Student: A tryptophan sits among acidic residues in a loop near the end of our target, a DUF3027 domain-containing protein from Actinomycetes.

The target sequence is: MAEHVGRSKKTLDGIHARWIARRHRNTDDLTYRDEWYDEQCGGCRFWFPLAGEMGSDYGACANGDSPFDGRVMFEHDGCAAFEEADEWVTPESM

The starting nanobody is: QVQLVESGGGLVQVGGSLRLSCVVSGSDVPLYTLGWYRQAPGKRREMVADISFSGRIYYAGSVKGRFTISRDNAKKTSYLQMNNVKPEDTGVYYCRLRNYGIYWGQGTQVTVSS

Tutor: That is the target's W88, with each chain numbered sequentially rather than by an antibody scheme. Every structure and binding effect here is computed, not measured.

Student: Calling the best design so far the template, what does R56→F do in the nanobody's CDR2?

Tutor: Predicted binding is reduced. Arginine forms salt bridges with the target's D13 and D57 and rests against H16. Phenylalanine cannot pair with those acids, which probably explains why no reliable binding mode emerges.

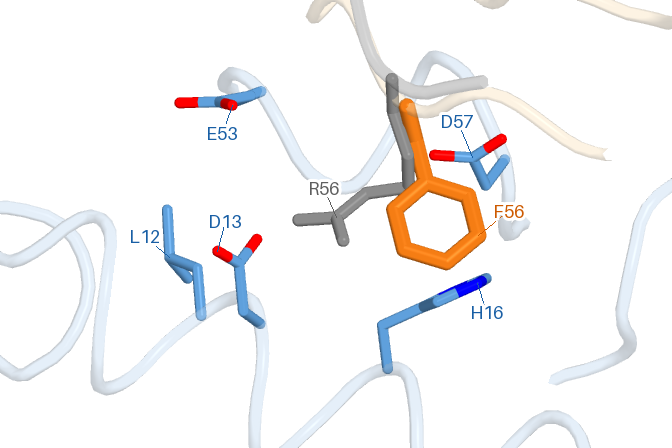
R56→F is overlaid on the earlier pose near target D13, H16 and D57, with the old side chain gray, the new orange and target residues blue. The close-ups each come from a single predicted structure, whose polar contacts are dashed; the description keeps to bonds found in a majority of the models.

Student: And D50→E, also in CDR2?

Tutor: It outperforms in silico and enters the template. Both acids hydrogen-bond to the target's H76 and lie near the like charge of E75, while packing against H76 drops away. The contacts don't explain the gain, though extra length might ease the hydrogen bond's geometry.

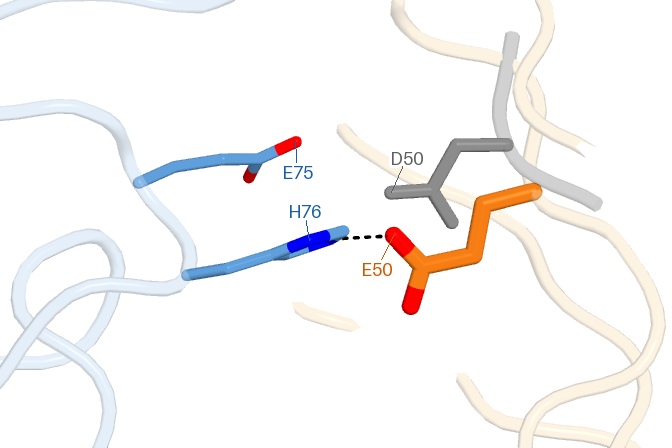
D50→E is shown with target E75 and H76.

Student: What about N99→D in CDR3?

Tutor: That variant is predicted to bind more weakly. Asparagine lies against the target's W88, whereas aspartate yields no dependable pose. An added negative charge may be unwelcome beside such an acidic loop.

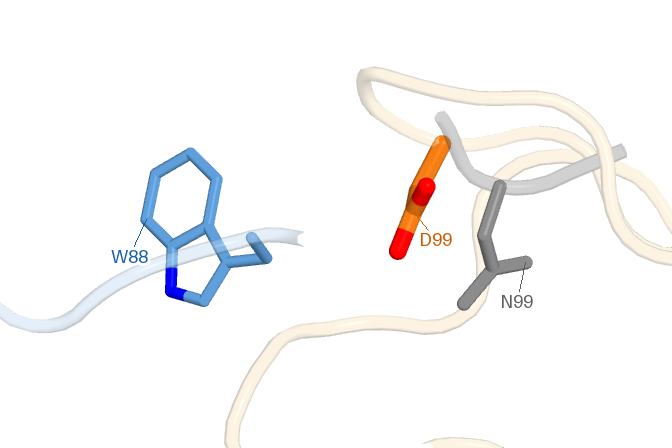
N99→D is shown with target W88.

Student: Two positions along, G101→R?

Tutor: Predicted binding is improved, so it stays. Glycine has no consistent contact, but arginine reaches the target's E84 and A85 and makes a salt bridge with E84. Complementing that loop's charge is the likely benefit.

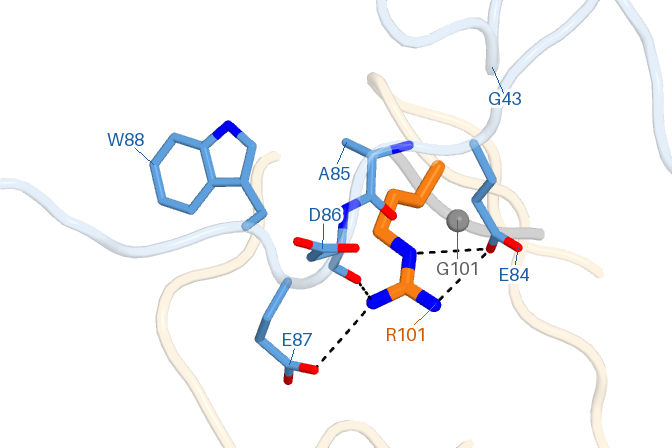
G101→R is shown beside the target loop from E84 to W88.

Student: How does R96→S/R101→H fare in CDR3?

Tutor: It underperforms badly in silico, with no trustworthy pose. The nanobody's R96 hydrogen-bonds to the target's Q40 and Y37 backbone, and R101 pairs with E84. Serine is much shorter and histidine mostly neutral, but this round cannot divide the blame.

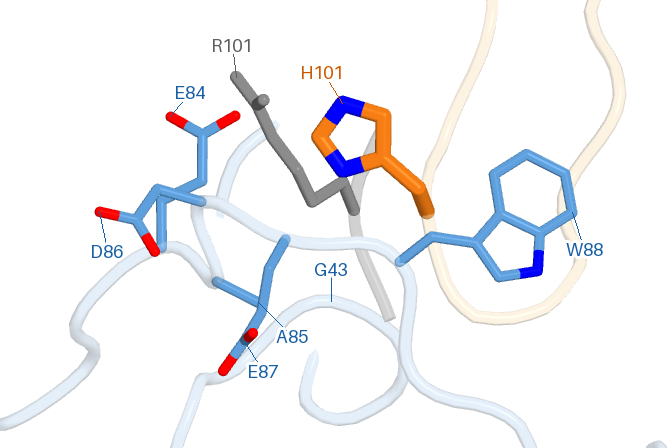
R101→H is shown near target E84, A85 and D86.

Student: What happens with E50→L?

Tutor: Predicted binding is sharply reduced, and the pose becomes uncertain. Leucine removes the like charge near the target's E75, but also the hydrogen bond to H76. I infer that a polar partner for that histidine matters more than relieving repulsion.

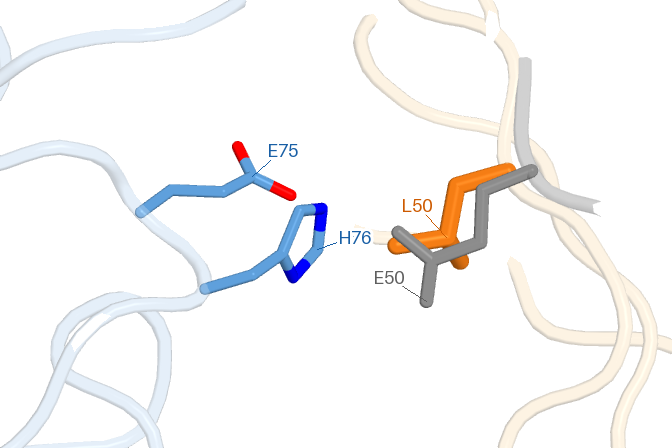
E50→L is shown with target E75 and H76.

Student: And F53→Y in CDR2?

Tutor: Predicted binding is essentially unchanged, so the template keeps phenylalanine. Either ring only grazes the target's S56, leaving the hydroxyl little apparent work. Elsewhere, framework R44 gains a hydrogen bond to the target's D29 backbone, without evident benefit.

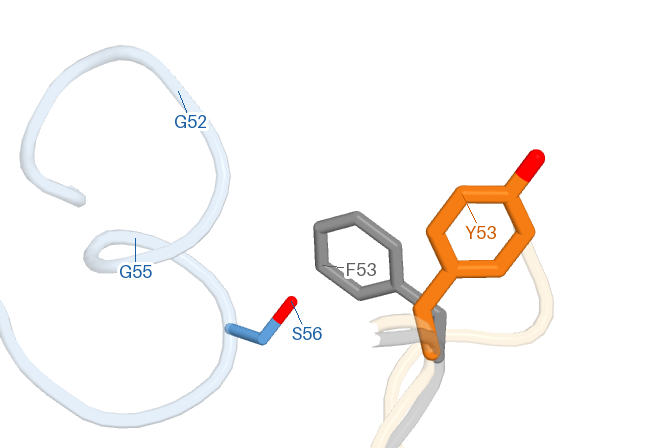
F53→Y is shown near target G52, G55 and S56.

Student: In the same loop, Y58→D?

Tutor: It underperforms in silico. Tyrosine nestles against the target's H16, I20 and F74 and hydrogen-bonds to D57, while aspartate merely brushes H16. Other contacts shift too, but leaving that largely nonpolar patch uncovered is the plausible cost.

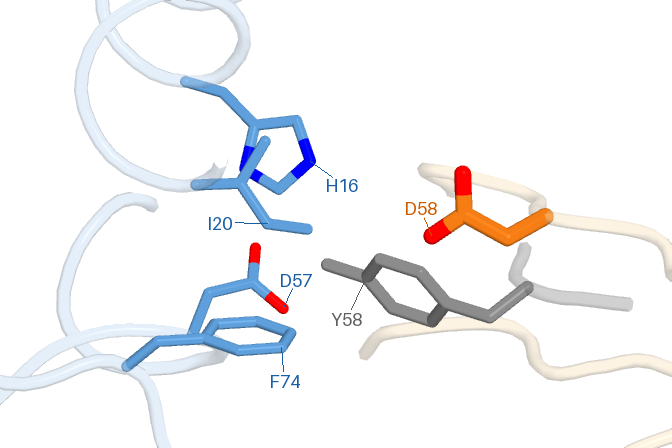
Y58→D is shown among target H16, I20, D57 and F74.

Student: Back in CDR3, what does Y100→P do?

Tutor: This design is predicted to bind more tightly and becomes the template. Tyrosine packs against the target's W88, while proline fits along D86, E87 and W88. The nanobody's Y32 also takes over from its P30 against that tryptophan. Proline's rigid ring may hold CDR3 in a matching shape.

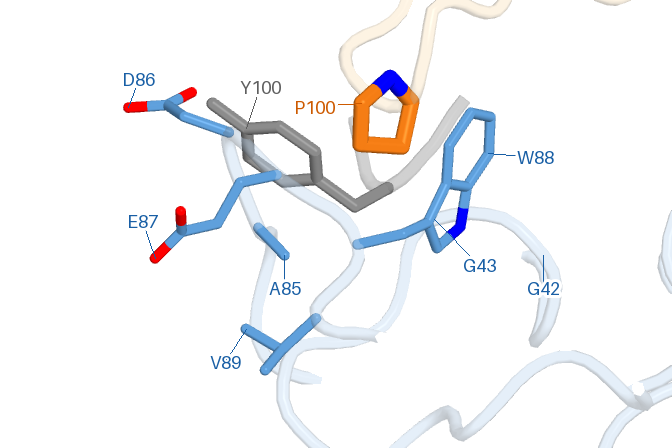
Y100→P is shown with target D86, E87 and W88.

Student: Next door, R101→Y?

Tutor: Predicted binding is greatly reduced. Arginine's salt bridge to the target's E84 is no longer possible, and no convincing pose is found. A bulky neutral ring seems a poor match for this acidic stretch.

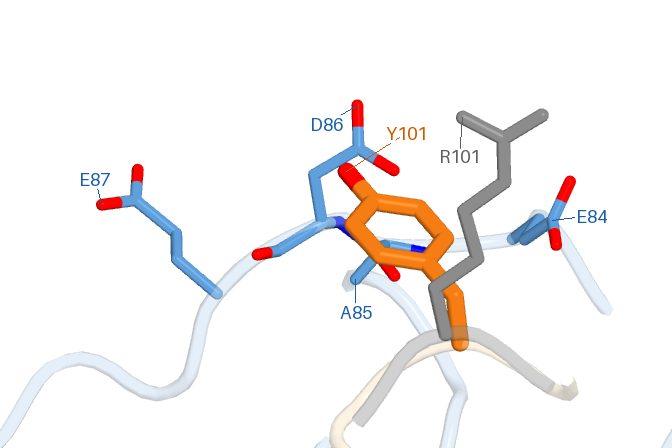
R101→Y is overlaid on the earlier pose beside target E84, A85, D86 and E87.

Student: What about R56→H/R96→T?

Tutor: The pair is predicted to bind far more weakly, without a settled pose. By now the nanobody's R56 forms salt bridges with the target's D13, E53 and D57, while R96 still reaches Q40 and the Y37 backbone. Both replacements sacrifice reach and charge, and either could be responsible.

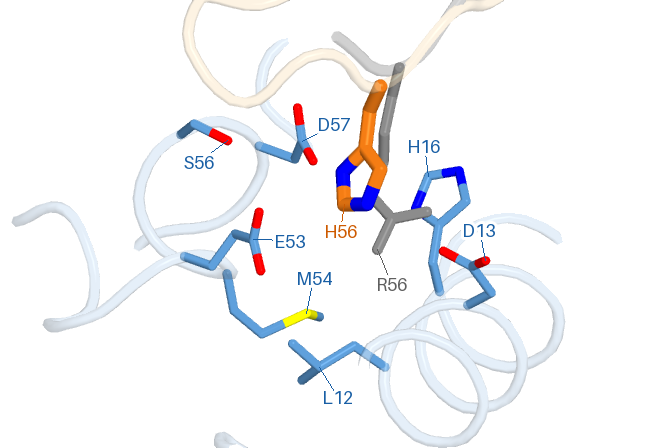
R56→H is shown near target D13, H16, E53 and D57.

Student: And P100→Q?

Tutor: In silico, it underperforms by a wide margin. Glutamine touches the target's W88 and V89 but gives up proline's contacts with D86 and E87. The nanobody's Y32 also leaves W88, and its R56 loses the salt bridge to E53. A more flexible CDR3 may seat differently, so touching the tryptophan appears insufficient.

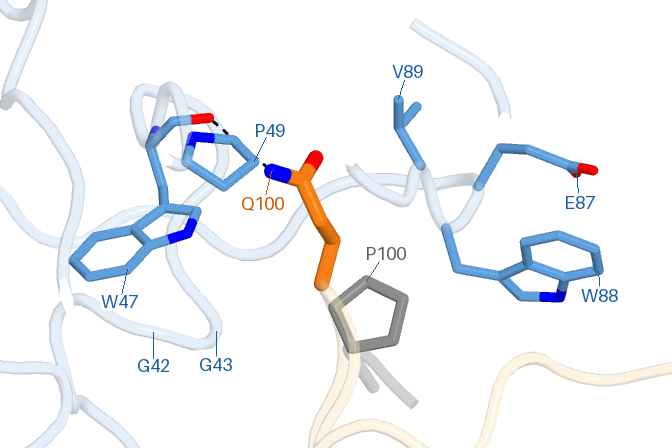
P100→Q is shown near target E87, W88 and V89.

Student: How does S52→N/N99→S do, across CDR2 and CDR3?

Tutor: Predicted binding is improved, and both changes carry forward. Serine at 52 only skims the target's S56 and D57, whereas asparagine hydrogen-bonds to both. The neighboring F53 now packs against the target's G55, S56 and W88. Position 99 trades a faint contact with W88 for one with D86. The new hydrogen bonds are an appealing explanation, but neither change is isolated.

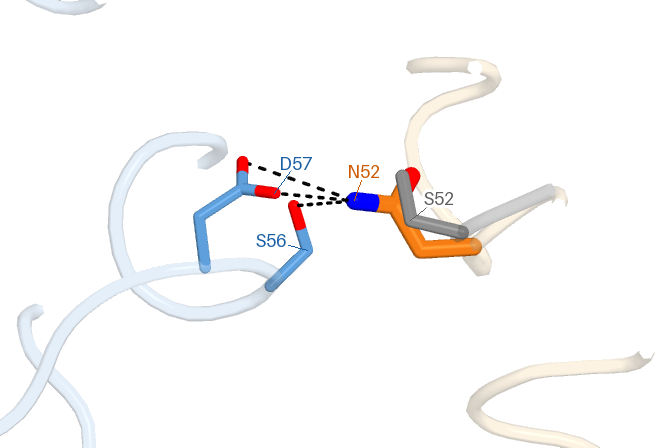
S52→N is shown with target S56 and D57.

Student: What does R101→G do on this template?

Tutor: It is predicted to bind more weakly. Arginine now forms salt bridges with the target's E84 and D86, and glycine makes only glancing contact with A85 and D86. This mirrors the earlier round and supports a role for the positive charge.

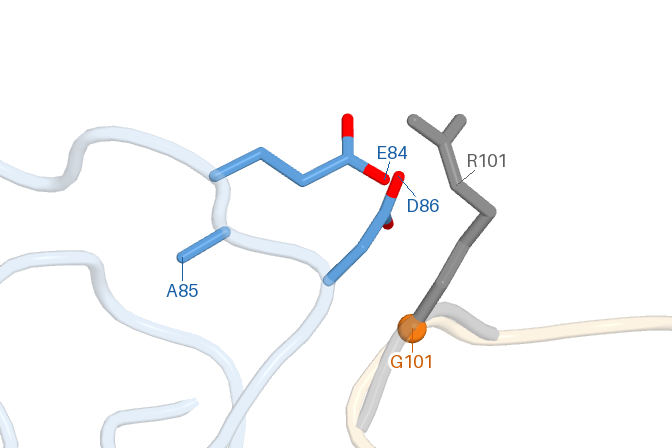
R101→G is shown with target E84, A85 and D86.

Student: And S99→T?

Tutor: Predicted binding is strongly reduced. Serine just brushes the target's D86, and threonine has no lasting contact, so direct interactions explain little. Elsewhere, the nanobody's F53 loses the target's W88, and its R98 loses Q40. Threonine's branched side chain may disturb CDR3's shape.

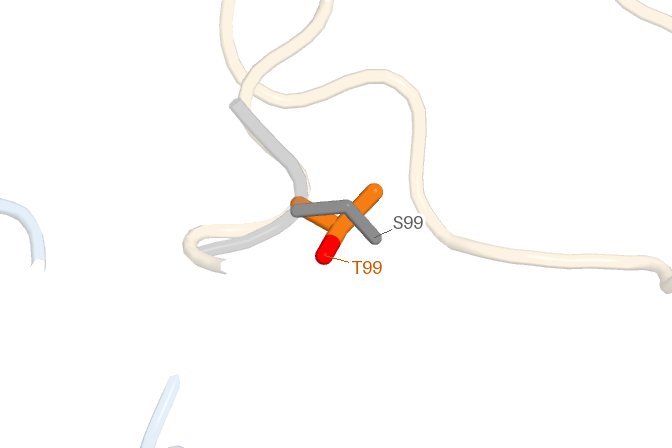
S99→T is shown with no target residue close enough to draw.

Student: What about N52→Q?

Tutor: Glutamine underperforms markedly in silico. It still lies against the target's S56, but exchanges asparagine's hydrogen bonds to S56 and D57 for one to E75. The nanobody's F53 also loses W88, and framework M47 loses the target's T27 and Y37. The longer amide probably overshoots its partners and shifts the fit.

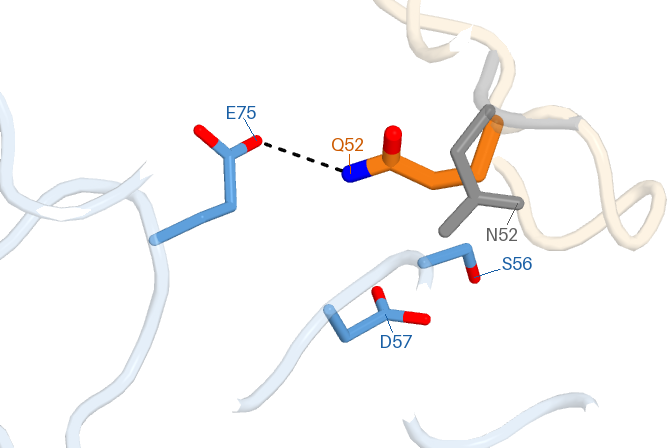
N52→Q is shown with target S56, D57 and E75.

Student: Which design comes out best overall?

Tutor: The one carrying D50→E/S52→N/N99→S/Y100→P/G101→R. It is predicted to bind far more tightly than the start, with a confidently modelled interface.

Its sequence is: QVQLVESGGGLVQVGGSLRLSCVVSGSDVPLYTLGWYRQAPGKRREMVAEINFSGRIYYAGSVKGRFTISRDNAKKTSYLQMNNVKPEDTGVYYCRLRSPRIYWGQGTQVTVSS

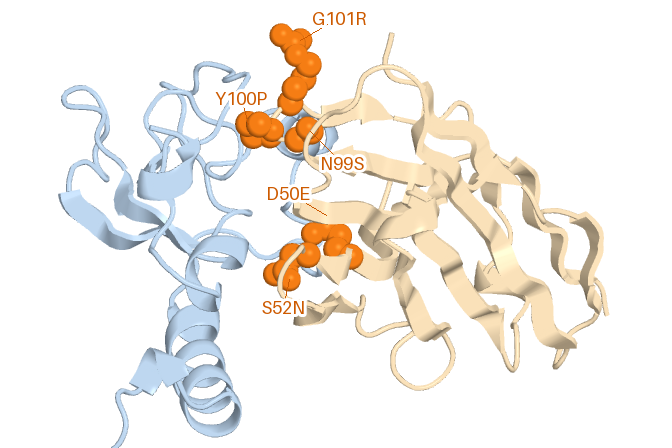
The final complex shows the target in pale blue, the nanobody in pale orange and side chains differing from the start as orange spheres.

Student: So what does this target want from a binder?

Tutor: The predictions favor arginines facing its acids: binder R56 at D13 and D57, and R101 at E84 and D86. They favor proline at 100 along the target's D86 to W88, and tyrosine at 58 over H16 and F74. Polar contacts seem sensitive to length, with glutamate preferred at 50 for the target's H76 and asparagine at 52 for S56 and D57. Position 53 tolerates phenylalanine or tyrosine, at least before it packs closely.

The binder's R96 is worth keeping for the target's Q40, though it is never changed alone. Untested supports include binder R98 at the target's E75, and framework R45 and W104 at its D34, Y37 and D38.

The predictions argue against neutral replacements for binder R56 or R101, leucine at 50, glutamine at 52 or 100, and aspartate at 58. At 99, they favor keeping the small serine and avoiding aspartate or threonine.